A minibinder on the loops of an acetyltransferase

The surface this binder covers is a patch of loops on an acetyltransferase from Actinomycetes, where aromatic and aliphatic side chains lie among polar and charged ones. The binder is a helical protein of 65 residues. All structures and binding changes here are computational predictions, not measurements.

Target sequence: MATHTPESASFVARVQTVMKLCAELNAAPFTDLAHRTEKLNEIFGRTVPDSLSILPPFYSDYGLHTSFGDRVFINQGCFLLDFGGITIGDRVLIGPRVTLSTSGHPVEPDERFDYITHAPIVIEDNVWIGAGATIAPGVTIGHDSVVGAGTVVAKDVPPLSVVTGTNMVERRTLNAPSSTS

Starting binder: SKTLREYAMETLGEADVEPEMAEDYYADLQTLVDYGAVSEEEAKEMVDWLAKTMRKIHKAAEENN

In silico complex, binder last:
């Protein structure tokens, strides 16, 4: 999506609306199920399944491109950045502080501010996404698979698979502190 | 009657789930139980589901080796 266009202005307006709706959802008492359901319906633009459980705080940027199957549980602190589309199947468990991001910026420095990229995320049935995981744009996680805590998933996960481990960036080694005696 | 933690660690251990991974799964489920999103019995059923899934994964790996 090109920046500084009528389309991008409409997207920004929706993001601001969703930020407000999420703030209202997150401030509501958890036990007020009718109010919480009403806010979830407004965020996602449809009647959510009765079986959906989302623990606050919850965040999204668009809301209208997410769909849920039956018995989906989303733990605290999750971000569903769904402009590019998020499809979640049945019996999916999403651990705390998980990010599903369908958008990115151009990798070329000269293009960095010219447009936003999108690609859909698909989470198939019976998937468990461990705490703190990050799911990159365009990823499909196959049914019955497990994403270990803290994992960065940058490519598709086949069904019936366990993927674990965090990507580590090489860091410079610091000098030992100077001895003072 | 075992606690959810005792049930999860034992059941997932029998399915050869690494202890750290089993602890993470238990922690997710316990948070859902604490907030009333699922019952303790539903959480134990979710433990059974993961154990079954892990046994399927391990069996598939053995047949491919």
């Amino acid at each position: 999506m090109a920046t500084h266009t009528p389309e991008s202005a409409s997207f920004v307006a929706r993001v601001q609306t969703v930020m407000k709706l999420c703030a209202e959802l997150n401030a509501a008492p958890f036990t007020d199920l009718a109010h919480r359901t009403e806010k979830l319906n407004e965020i996602f633009g449809r009647t959510v399944p009765d079986s959906l459980s989302i623990l606050p705080p919850f965040y999204s940027d668009y809301g209208l491109h997410t769909s849920f199957g039956d018995r989906v549980f989303i733990n605290q602190g999750c971000f569903l950045l769904d402009f590019g589309g998020i499809t979640i199947g049945d019996r999916v468990l999403i651990g705390p502080r998980v990010t599903l991001s369908t958008s990115g910026h151009p990798v070329e420095p000269d293009e960095r501010f010219d447009y936003i990229t999108h690609a859909p995320i698909v989470i198939e049935d019976n998937v468990w996404i461990g705490a703190g995981a990050t799911i990159a744009p365009g990823v499909t996680i196959g049914h019955d698979s497990v994403v270990g805590a803290g994992t960065v998933v940058a490519k598709d996960v086949p069904p019936l698979s366990v993927v674990t481990g965090t990507n580590m960036v090489e860091r410079r080694t610091l000098n030992a502190p100077s001895s003072t005696s | 009657s075992k606690t959810l933690r005792e049930y999860a660690m034992e059941t997932l251990g029998e399915a050869d789930v690494e202890p750290e991974m089993a602890e993470d799964y238990y922690a997710d489920l316990q948070t859902l139980v604490d907030y009333g999103a699922v019952s303790e019995e539903e959480a134990k059923e979710m433990v059974d589901w993961l154990a079954k899934t892990m046994r399927k994964i391990h069996k598939a790996a053995e047949e491919n080796n």

Every substitution is in the binder, and each trial is compared with the current lead, initially the starting design.

Q: What does p.Leu32Gly, in helix 2, do to predicted affinity?

A: Predicted affinity falls sharply. Leu32 packs against the target's Leu55 and Phe73, whereas the variant has no reliable bound structure. Glycine removes the side chain and tends to destabilize helices, and either effect could be responsible.

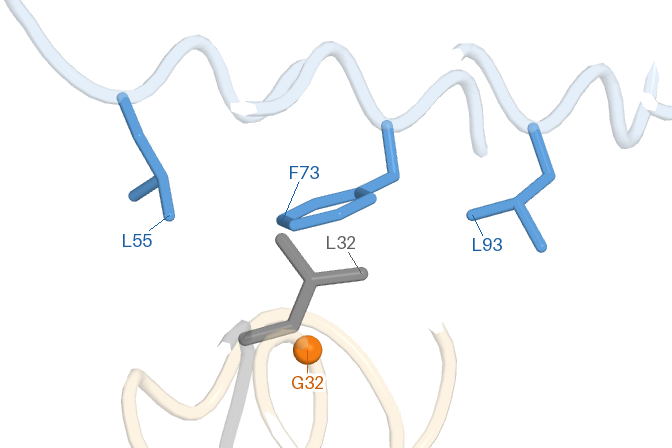
The site of p.Leu32Gly near target Leu55, Phe73 and Leu93, with the old side chain gray, the new residue orange and target residues blue. Each close-up shows one of several predicted models, with close polar atoms joined by dashes; a bond that most other predictions lack is treated as absent in the text.

Q: How do p.Asp28Glu and p.Leu29Gln, neighbors in helix 2, fare together?

A: The calculation strongly disfavors them. Asp28 makes a backbone hydrogen bond with target Asn75 and another hydrogen bond with Trp128, while Leu29 only grazes target Leu93. The variant cannot be placed with confidence. Glutamate keeps the charge but reaches farther, which may spoil the geometry, though glutamine could share the blame.

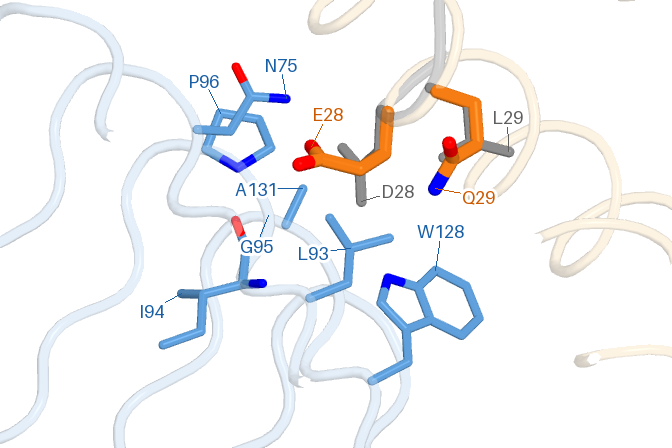
Substitutions p.Asp28Glu and p.Leu29Gln, overlaid on the earlier pose near target Asn75, Leu93 and Trp128.

Q: What follows from p.Asp28Ser with p.Leu32Lys?

A: Computed binding goes down steeply, and no dependable complex emerges. Serine may be too short to reproduce the hydrogen bonding of Asp28, and lysine brings a charge to the spot where leucine meets the target's nonpolar Leu55 and Phe73. Their effects cannot be separated.

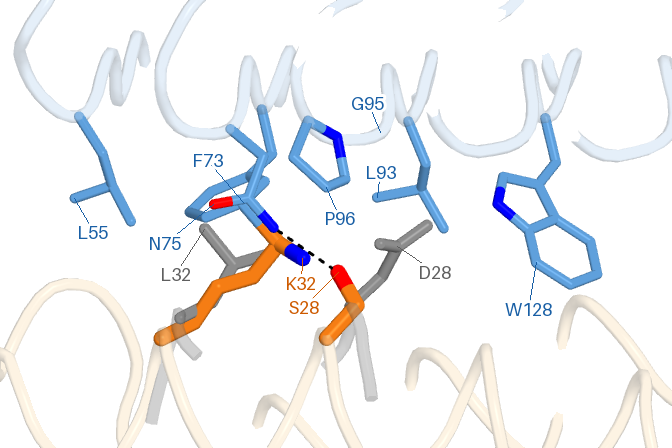
Substitutions p.Asp28Ser and p.Leu32Lys, with target Leu55, Phe73, Asn75 and Trp128.

Q: Farther along helix 2, what about p.Thr31Phe with p.Tyr35Asn?

A: The predicted effect is strongly negative. In the current lead, Thr31 rests against target Asn75 and Gln76, and Tyr35 touches target Phe30 and Leu55 while packing and hydrogen bonding with Gln76. The variant's position is uncertain. A bulky ring at 31 may crowd its polar neighbors, but this trial cannot single it out.

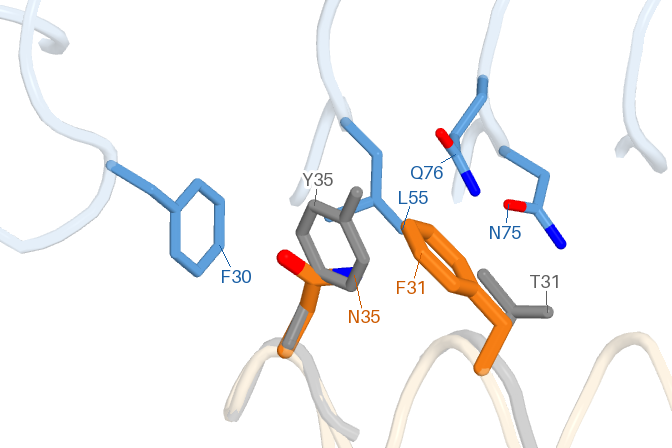
Substitutions p.Thr31Phe and p.Tyr35Asn, overlaid on the earlier pose near target Phe30, Leu55, Asn75 and Gln76.

Q: How does the calculation treat p.Asp28Asn with p.Leu29Ile?

A: Predicted affinity is much lower, with no trustworthy binding mode. Asparagine resembles aspartate in size but swaps a hydrogen bond acceptor for a donor, which may suit the target's Asn75 and Trp128 less well. Isoleucine, branched near the backbone, could also disturb the helix. The starting design remains the current lead.

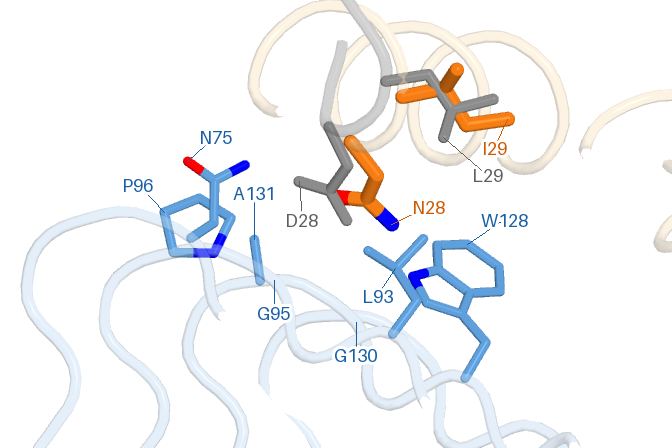
Substitutions p.Asp28Asn and p.Leu29Ile, overlaid on the earlier pose near target Asn75, Leu93 and Trp128.

Q: What happens with p.Tyr25Phe in helix 2 and p.Ser39Thr in the following loop?

A: Predicted affinity rises markedly, and both substitutions enter the current lead. Phe25 packs against target Leu93 and Trp128, as tyrosine does, and neither residue at 39 holds a steady contact. Elsewhere, binder Lys56 gains a salt bridge with target Asp144. Shedding a hydroxyl may suit the nonpolar surroundings of position 25, but neither substitution is tested alone.

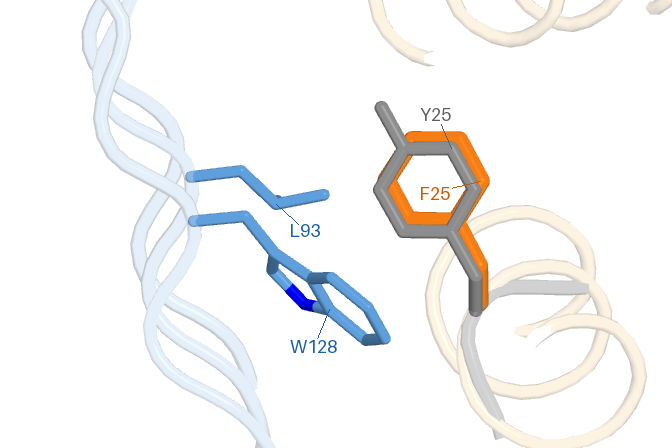
Substitution p.Tyr25Phe, with target Leu93 and Trp128.

Q: What is the effect of p.Tyr35Ile alone?

A: Computed binding drops a long way. In the current lead, Tyr35 lies against target Phe30, Leu55, Pro56 and Gln76, keeping its hydrogen bond to Gln76. With isoleucine the binder finds no convincing placement, so a nonpolar side chain is apparently not enough.

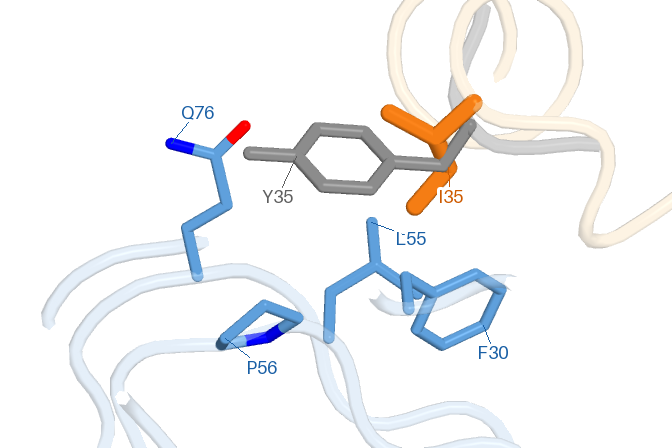
Substitution p.Tyr35Ile, overlaid on the earlier pose near target Phe30, Leu55, Pro56 and Gln76.

Q: And p.Tyr35Val?

A: This is heavily disfavored by the calculation, and the complex is again poorly defined. Like isoleucine, valine branches close to the backbone and has no polar group, features that may fit badly at this end of the helix.

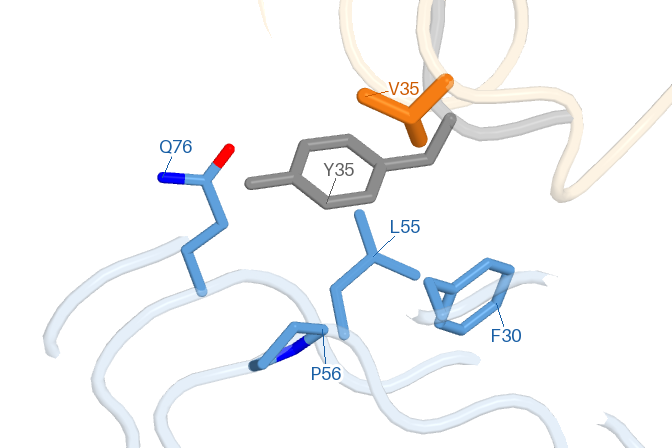
Substitution p.Tyr35Val, overlaid on the earlier pose near target Phe30, Leu55, Pro56 and Gln76.

Q: Where does p.Tyr35Leu lead when joined by p.Thr53Tyr in helix 3?

A: Predicted affinity ends up far lower, without a credible bound arrangement. Thr53 hydrogen bonds with target Asn126 and packs against Asp144, in a space that may not accommodate tyrosine. Leucine at 35 is another purely nonpolar replacement, so either change could be the cause.

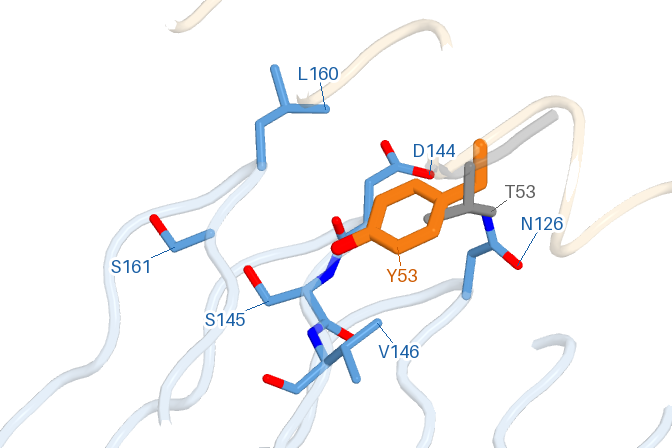
Substitution p.Thr53Tyr, overlaid on the earlier pose near target Asn126, Asp144 and Leu160.

Q: What does p.Tyr35Asn do by itself?

A: Predicted affinity is essentially unchanged, and the current lead keeps tyrosine. Asn35 still touches target Leu55 but gives up Phe30, Pro56 and Gln76, hydrogen bond included. Those interactions therefore seem dispensable, and the contacts do not explain why asparagine is tolerated when isoleucine and valine are not. Suspicion for the earlier paired result shifts toward p.Thr31Phe, although that trial uses a different background.

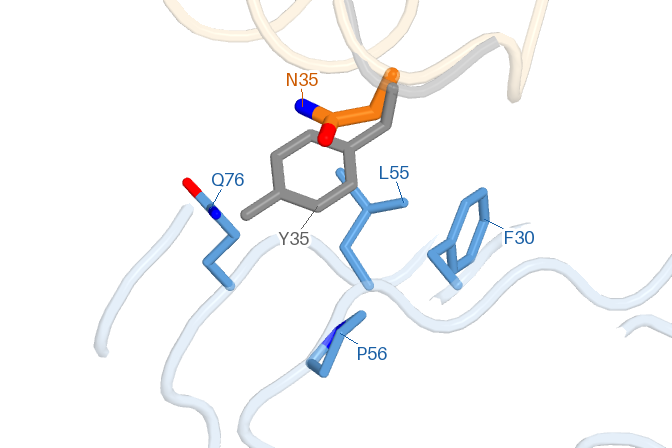
Substitution p.Tyr35Asn, with target Phe30, Leu55, Pro56 and Gln76.

Q: How does the binder respond to p.Phe25Ile with p.Lys56His, in helices 2 and 3?

A: Computed binding goes down substantially, leaving the binder's placement in doubt. Isoleucine lacks the flat ring that Phe25 lays against target Leu93 and Trp128. Histidine, shorter and mostly neutral, is a poor stand-in for Lys56, which pairs with target Asp144 and touches Leu160. Either loss might matter.

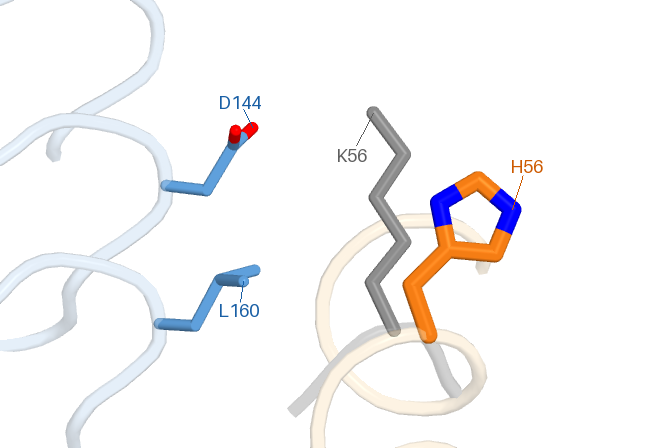
Substitution p.Lys56His, overlaid on the earlier pose near target Asp144 and Leu160.

Q: What comes of p.Phe25Tyr with p.Tyr35Ser?

A: The pair has a large negative predicted effect and yields no reliable complex. It restores the starting hydroxyl beside target Leu93 and Trp128, possibly undoing the earlier gain. Serine, meanwhile, may be too small to reach target Leu55 as tyrosine and asparagine can.

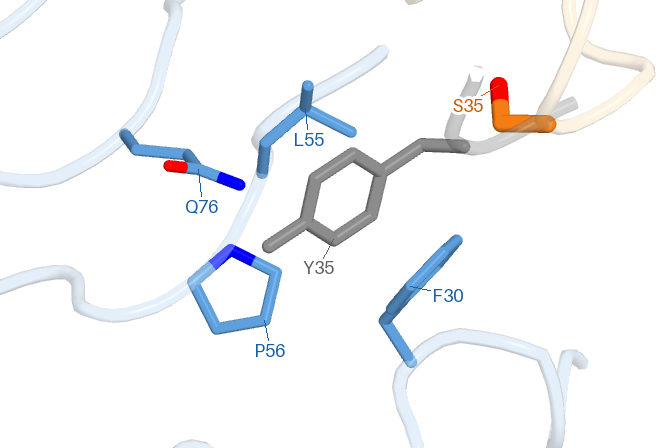
Substitution p.Tyr35Ser, with target Phe30, Leu55, Pro56 and Gln76.

Q: What does the calculation make of p.Trp49Glu in helix 3?

A: The substitution is favored and joins the current lead. Trp49 packs against target Arg91 and Asn126, whereas Glu49 only brushes Arg71 and Arg91. Binder Met46 also picks up a contact with target Leu93. A negative charge near these arginines plausibly helps, even with little direct contact.

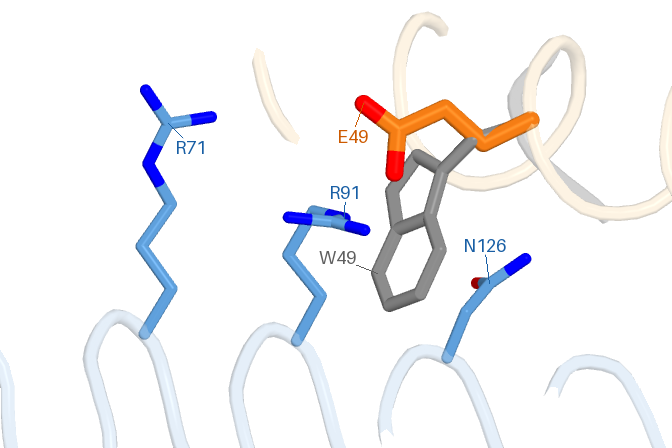
Substitution p.Trp49Glu, with target Arg71, Arg91 and Asn126.

Q: What is the result of p.Asp28Thr with p.Tyr35Ile?

A: Predicted affinity falls greatly, and the bound structure is uncertain. Threonine lacks the carboxylate that Asp28 presents near target Asn75 and Trp128. However, isoleucine at 35 causes a large predicted loss on its own in an earlier lead, so this says little about threonine.

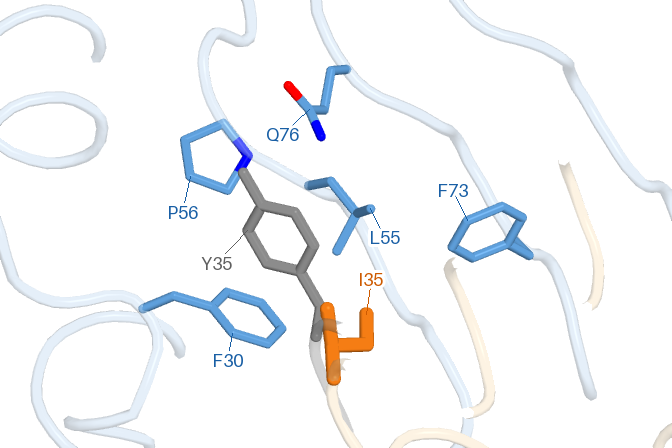
Substitution p.Tyr35Ile, with target Phe30, Leu55, Pro56, Phe73 and Gln76.

Q: How do p.Leu50Met and p.Met54Phe, a turn apart in helix 3, fare?

A: Predicted affinity is higher, and both are kept. Met50 preserves leucine's packing against target Trp128. Position 54 moves from target Val162 to Val146, and binder Met21 now reaches Val162. Binder Met46 loses target Leu93, and binder Lys56 loses target Leu160. The pair may fill this nonpolar area more snugly, though neither can be credited individually.

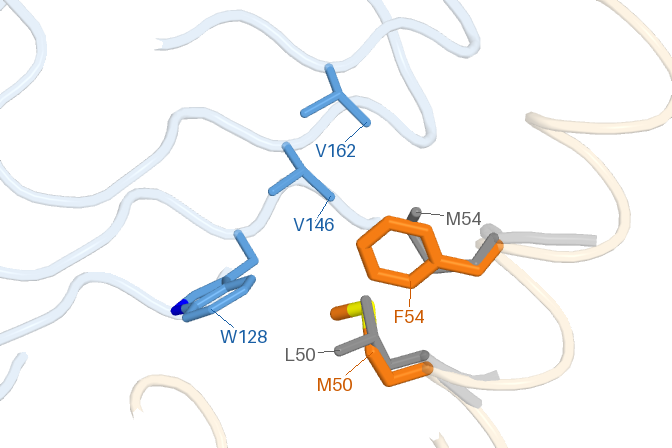
Substitutions p.Met54Phe and p.Leu50Met, with target Trp128, Val146 and Val162.

The best design overall carries p.Tyr25Phe, p.Ser39Thr, p.Trp49Glu, p.Leu50Met and p.Met54Phe. Its predicted affinity is far higher than the starting design's, and its interface is modelled with confidence, with binder Glu49 now forming a salt bridge to target Arg71.

Final binder: SKTLREYAMETLGEADVEPEMAEDFYADLQTLVDYGAVTEEEAKEMVDEMAKTFRKIHKAAEENN

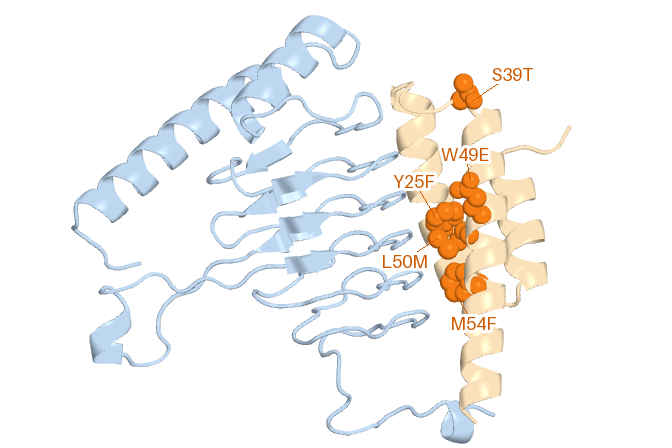
The whole final complex, with the target pale blue, the binder pale orange and side chains that differ from the start as orange spheres.

For this target, the predictions favor nonpolar cover over Trp128, Leu93, Val146 and Val162, supplied by binder Met21, Phe25, Met50 and Phe54, along with binder Leu32 against the target's Leu55 and Phe73. Among polar partners, they favor binder Asp28 at target Asn75 and Trp128, an acid at 49 near the target's arginines, and lysine at 56 opposite target Asp144. Position 35 accepts tyrosine or asparagine.

The clearest things to avoid are glycine at 32 and isoleucine or valine at 35. Replacing Asp28, putting lysine at 32, or exchanging the small threonines at 31 and 53 for aromatic rings is also disfavored by the calculation, although that evidence comes only from paired substitutions.